The target is a putative bacterial MoxR protein, or possibly one domain of it. The site combines a helix, a β-strand and a nearby helical patch. The binder, a 78-residue miniprotein, meets it mainly with its first helix and first strand.

Target sequence: MGRKLDACLSAINEVILGKEAQVRLAMTCLVGGGHLLIEDLPGMGKTTLSHALAKILGLSYQRIQFTSDLLPGDILGTSVFDRDSGQFTFHPGPIFAELVLADEINRATPKSQSALLEAMEEGQVSIEGATRLLPDPFFVIATQNPPLRCPSRSSTAS

Starting binder: RPLTIDEADAKVEAFFEVARERLGDPESPAPLRILVKLRYDPEEDRYDVELNARNSKTGKELSWRSGEDEFELRERRR

Predicted structure:
Amino acid sequence: MGRKLDACLSAINEVILGKEAQVRLAMTCLVGGGHLLIEDLPGMGKTTLSHALAKILGLSYQRIQFTSDLLPGDILGTSVFDRDSGQFTFHPGPIFAELVLADEINRATPKSQSALLEAMEEGQVSIEGATRLLPDPFFVIATQNPPLRCPSRSSTAS
Amino acid sequence: RPLTIDEADAKVEAFFEVARERLGDPESPAPLRILVKLRYDPEEDRYDVELNARNSKTGKELSWRSGEDEFELRERRR
């Protein structure tokens, strides 16, 4: 238990140098069953951290880059009619992973942001009247960049 | 009031311990919904921290944000 956790931390810290506190913080959230929302984390720490966590812990991993074009179905999955079976077939979205990096969530529409947050709160997805459980464990690292500023229009260089 | 990364980690650890103690229900081990929100200040290399935990079955909540002295426990709007 504690010995295995220490071994995992040591392995991650061999891949990610100089970030021991950030690694420990993320592990604390994962073990505690929490989700981590970061408005800003400098450098390449979040992507590298997410990859290292997934690899060392043996977790399935997905990265979702949030953009203005991203729809709720692109996150959660869609049901598609299958002519061969005469039934709808569910195609799981990237949220169906044990570790999800949700990058720059503030760049997507409110509907897509809400889709992620609701899945995090419920631990499940409801589509077309069917409820599907997310994996266990389910850990999200979400990032929000600060709102873009247009220096030529909203602020001065004073 | 903003925290270094080491201070933030320590606070998160303490928060999770208190949340498990104060919000846990031995008769109903429902999962706690815990959200750790960080906002980084690159000029000071420090973090504004917001912590929220809720037991969805009992409605009890624990919260804290940087600048506060104590974790705040709320029991169904009391």

All structures and outcomes here are computed, and none has been checked by experiment. Each round mutates the running best and is compared with it.

## Round 1: F16L and L35N

Binder F16, on the helix, rests against target T28, C29 and G32, while binder L35, on the strand, lies against target H35. Together the mutations are predicted to be damaging. L16 keeps only T28, and N35 just grazes target H35 and M120. Both give up nonpolar contact, so either could be responsible.

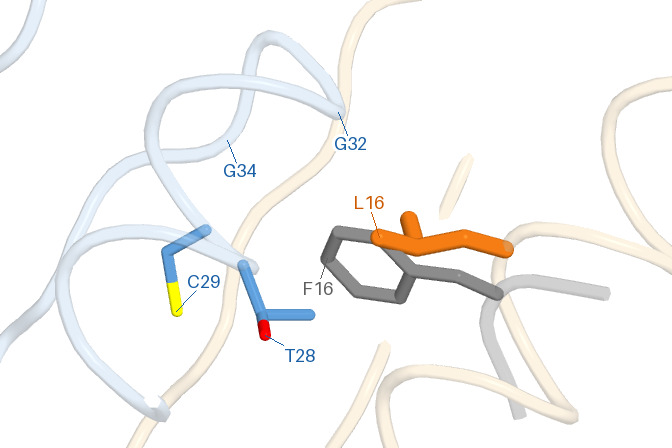
F16L beside target T28, C29, G32 and G34, with the old side chain gray, the new one orange and target residues blue. Only one of the repeated predictions is pictured each time, with dashes for its possible hydrogen bonds; the text follows the consensus of the predictions, so the two can differ.

## Round 2: A8D

A8, on the binder's helix, only brushes target L25. Aspartate is predicted to be tolerated, and the starting design stays. D8 finds no lasting partner, and contacts elsewhere are both gained and lost, suggesting a peripheral position.

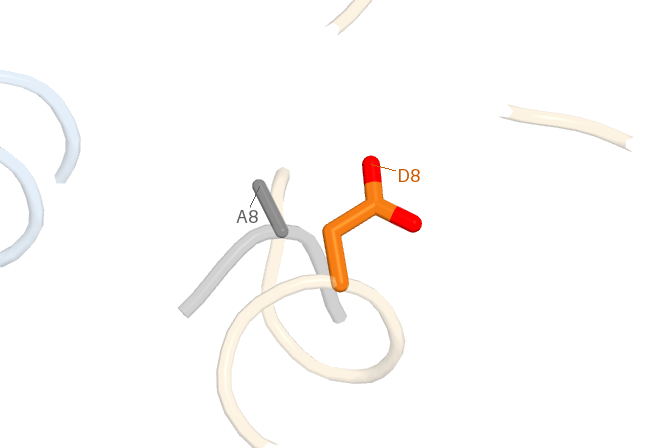
A8D, with the old binder laid onto the new pose and no target residue close enough to draw.

## Round 3: K37Y

The binder's strand residue K37 lies against target L37. The mutation makes no real difference to predicted binding and is not kept. Tyrosine touches the same leucine, so its ring apparently serves as well as lysine's hydrocarbon stem.

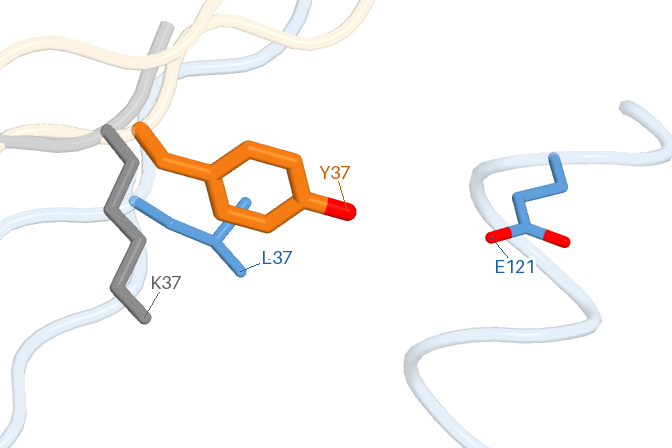
K37Y with target L37 and E121.

## Round 4: V36W

Binder V36 nestles against target C29 and L36, and its backbone hydrogen-bonds to target H35 and L37, pairing the two strands. The mutant is expected to be a far weaker binder. No reliable bound arrangement emerges, probably because tryptophan cannot fit a valine-sized space without prying the strands apart.

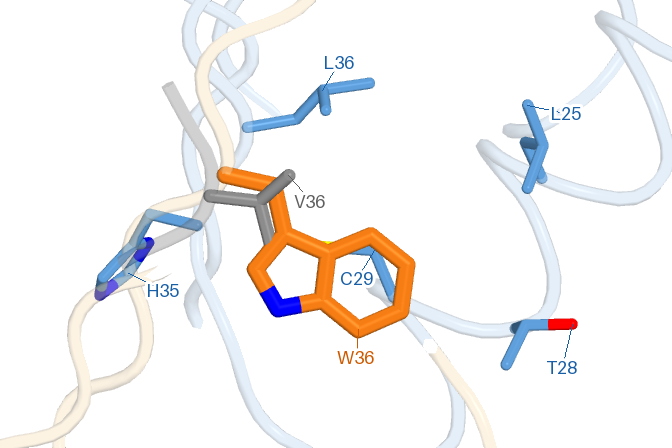
V36W with target L25, T28, C29, H35 and L36.

## Round 5: R33F

R33, on the binder's strand, leans on target E121 and hydrogen-bonds to its backbone. Phenylalanine is predicted to be highly advantageous, and this design becomes the running best. The hydrogen bond goes, but F33 contacts target H35 and M120 as well as E121. Covering this partly nonpolar patch likely outweighs an exposed polar bond.

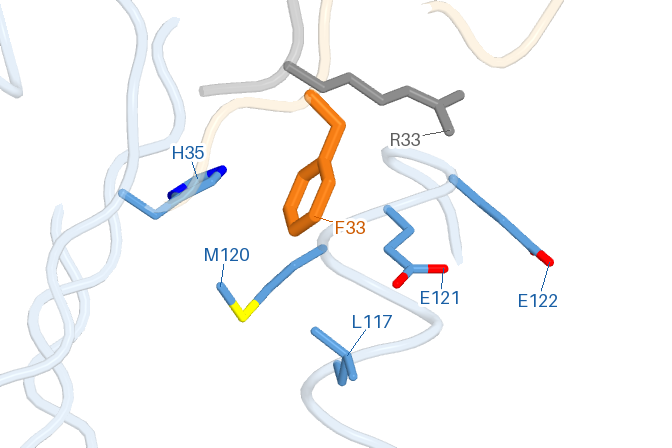
R33F with target H35, L117, M120, E121 and E122.

## Round 6: V12W and F33H

Binder V12 sits against target L25, and binder F33 covers target H35, M120 and E121. The pair is predicted to be severely damaging, and the model cannot place the binder with confidence. Tryptophan may crowd the helix contact, and histidine is more polar than phenylalanine, but their effects cannot be separated here.

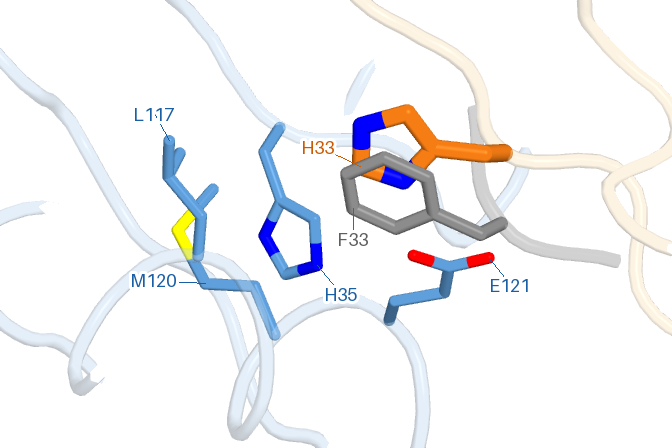
F33H with target H35, L117, M120 and E121.

## Round 7: F33H and I34Y

Binder F33 occupies the same patch, while its neighbour I34 touches target G34 and pairs through its backbone with target H35. A weaker binder is expected. Y34 keeps the pairing and adds target G32. H33 bonds to the backbone of target E121, as arginine did, and touches E122, but leaves H35 and M120. That retreat is a plausible cause, though tyrosine may contribute. Since H33 allows a defined complex here, W12 looks the likelier source of round 6's collapse.

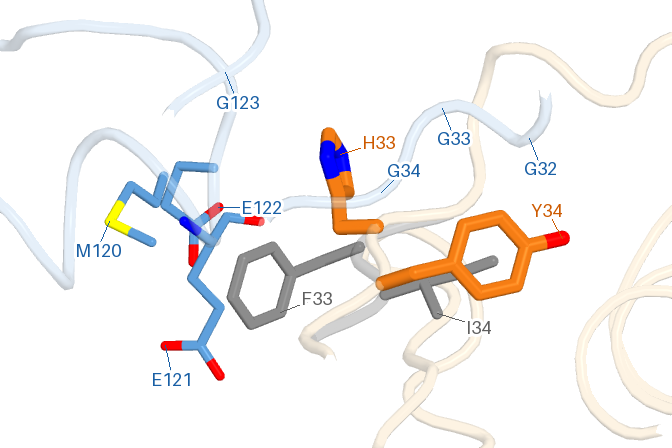
F33H and I34Y with target G32 to G34 and M120 to G123.

## Round 8: L38I and Y47N

Binder L38 contacts target L25 and L36 and forms backbone hydrogen bonds with target L37 and E39. Y47, on the binder's second strand, skims target Q22. Predicted binding is essentially unchanged, so neither mutation is kept. I38 loses L36 but holds L25 and the strand pairing, which may be enough. N47 only grazes target L41.

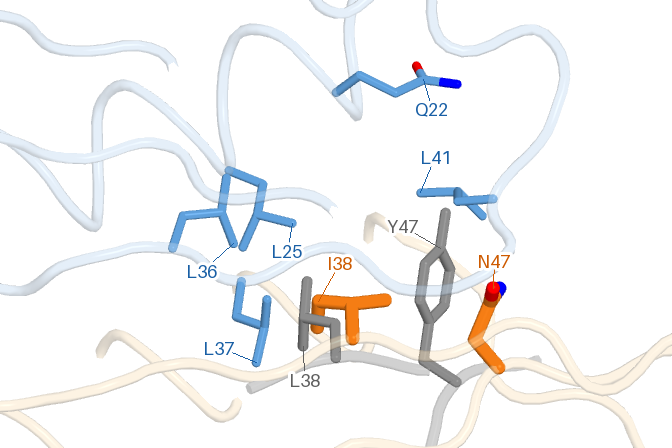
L38I and Y47N with target Q22, L25, L36, L37 and L41.

## Round 9: E43F

E43 lies in a binder loop without a persistent target contact. The mutation is predicted to be tolerated but is not carried forward. F43 finds no partner either, and a hydrophobic ring presumably offers little with nothing to bury against.

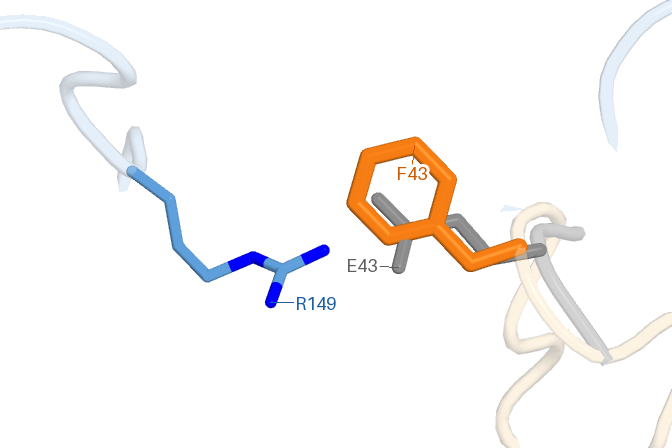
E43F with target R149.

## Round 10: D6E and L35K

D6, on the binder's helix, forms a salt bridge with target R24, and binder L35 lies against target H35. This combination is expected to be a weaker binder. E6 has no stable contact, and K35 hardly reaches H35. Either loss could matter, although round 1 also put a polar residue at position 35.

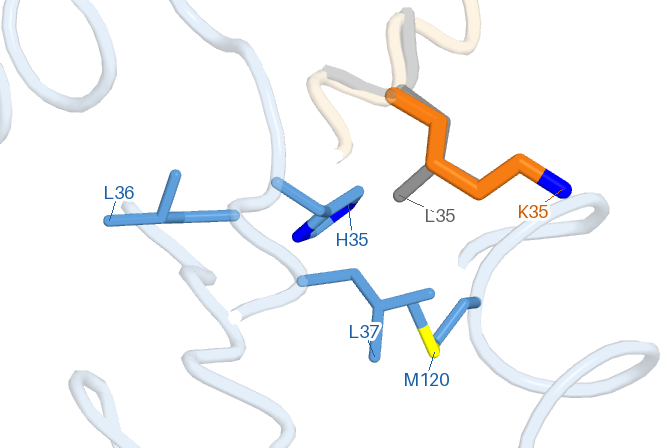
L35K with target H35, L36, L37 and M120.

## Round 11: D6E

Here only binder D6, the partner of target R24, changes. Alone, the mutation is predicted to be tolerated, and the running best stands. E6 loses the salt bridge and merely brushes target A21. The bridge therefore seems dispensable, which points to L35K as the main cost in round 10.

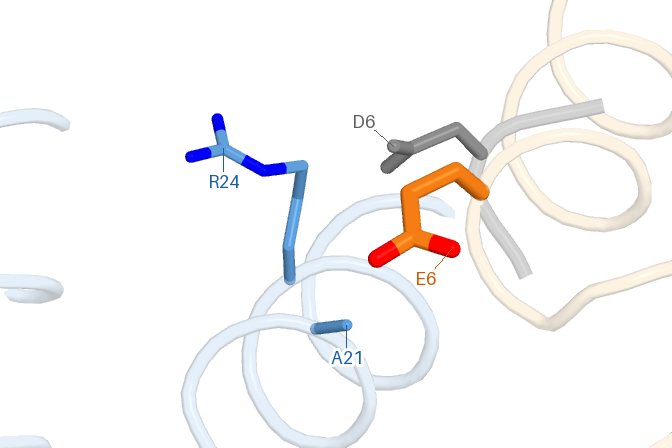
D6E with target A21 and R24.

## Round 12: I34E and L38P

Both binder residues join the strand pairing, I34 with target H35, and L38 with target L37 and E39. Their side chains touch target G34, and L25 and L36, respectively. The prediction is strongly damaging. E34 keeps its backbone bond but loses G34, while P38 keeps the side-chain contacts but loses the backbone bonds. Proline has no amide hydrogen to donate and fits strands poorly, making it the likelier culprit, though it is not tested alone.

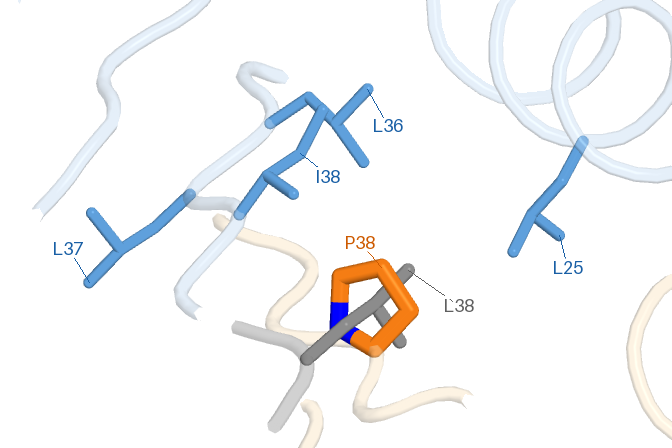
L38P with target L25, L36, L37 and I38.

## Round 13: Y40H

Binder Y40 extends the pairing through a backbone hydrogen bond with target E39. Histidine is predicted to be neutral and is not retained. H40 loses that bond and only skims target E39 and D40, so this end of the strand can apparently loosen at little cost.

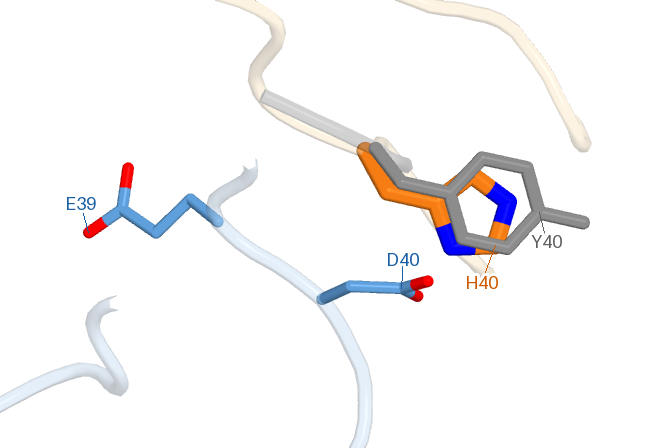
Y40H with target E39 and D40.

## Round 14: V12A and E13Q

On the binder's helix, V12 touches target L25 and E13 touches target T28. The double mutant is expected to be a stronger binder and becomes the running best. A12 lightly brushes L25 and T28, Q13 still rests on T28, and binder D9 loses its salt bridge to target R24. These contacts do not explain the gain. Less bulk or less charge might help the helix settle, but neither mutation can be credited individually.

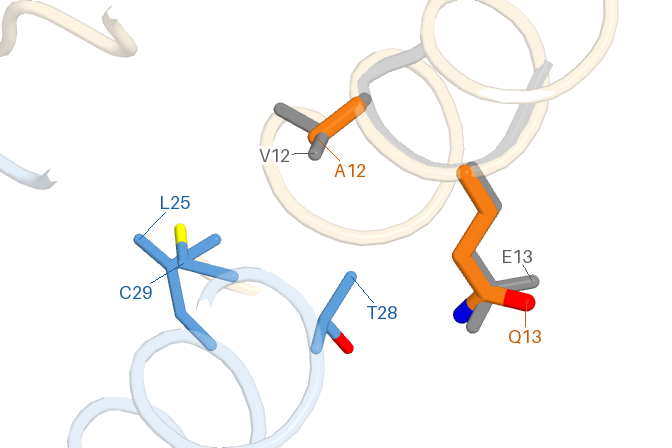
V12A and E13Q with target L25, T28 and C29.

## Round 15: D9E and F16L

Binder D9 now touches target L25 and hydrogen-bonds to target T28, while binder F16 spans target T28, C29, G32 and G34. These mutations are predicted to be damaging. E9 keeps the hydrogen bond and touches target R24 and L25, whereas L16 loses C29 and G34. Together with round 1, this suggests that leucine covers the surface less well than a ring, although F16L never appears alone.

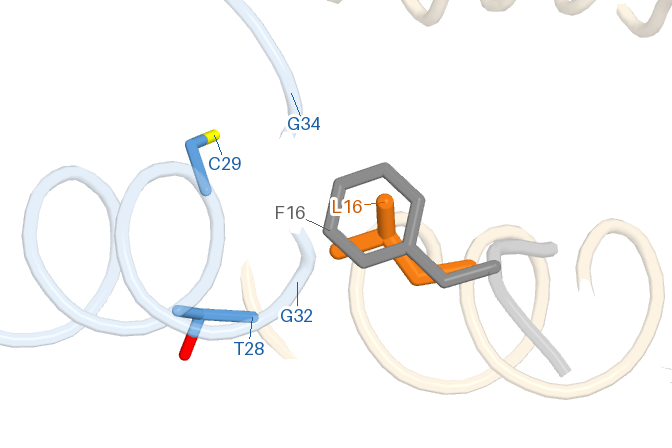
F16L with target T28, C29, G32 and G34.

## Round 16: D6E

In the current running best, binder D6 still forms its salt bridge with target R24. Glutamate is again predicted to be tolerated and is not kept. E6 trades the bridge for contact with target A21, and binder Y47 gains target L41, reinforcing the view that the charge pair is optional.

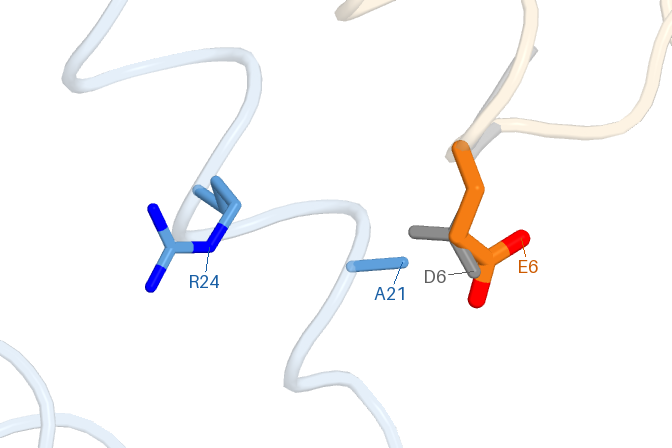
D6E with target A21 and R24.

## What the target wants

The best design is that of round 14, carrying V12A, E13Q and R33F. It has a confidently modelled interface and is expected to be a far stronger binder than the start.

Final binder: RPLTIDEADAKAQAFFEVARERLGDPESPAPLFILVKLRYDPEEDRYDVELNARNSKTGKELSWRSGEDEFELRERRR

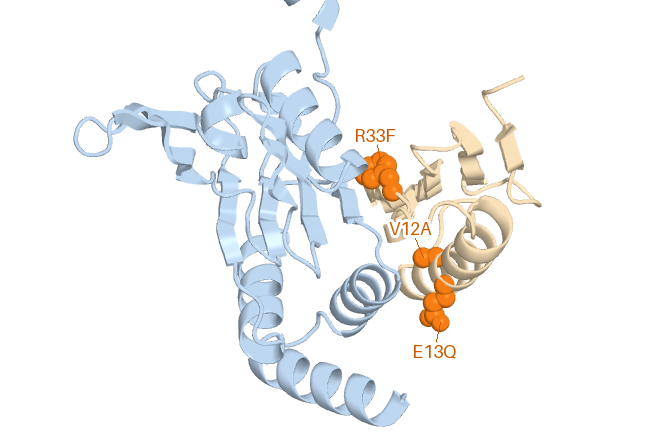
The final complex, with the target pale blue, the binder pale orange and the side chains that differ from the start as orange spheres.

The predictions favor a binder strand, centred on positions 34 to 38, that pairs with the target's backbone from H35 to E39. It suits a compact nonpolar residue at 36, leucine or isoleucine at 38, and probably a nonpolar residue at 35. The clearest gain comes from phenylalanine at binder position 33, covering target H35, M120 and E121.

On the binder's helix, the predictions favor keeping phenylalanine at 16 against target T28, C29 and G32, with alanine at 12 and glutamine at 13 as a pair. Binder positions 6, 8, 37, 40 and 43 accept the substitutions tried, and salt bridges to target R24 seem to matter little. The choices to avoid are tryptophan at 36 and, on evidence from paired mutations, tryptophan at 12, proline at 38, leucine at 16 and polar residues at 33 or 35.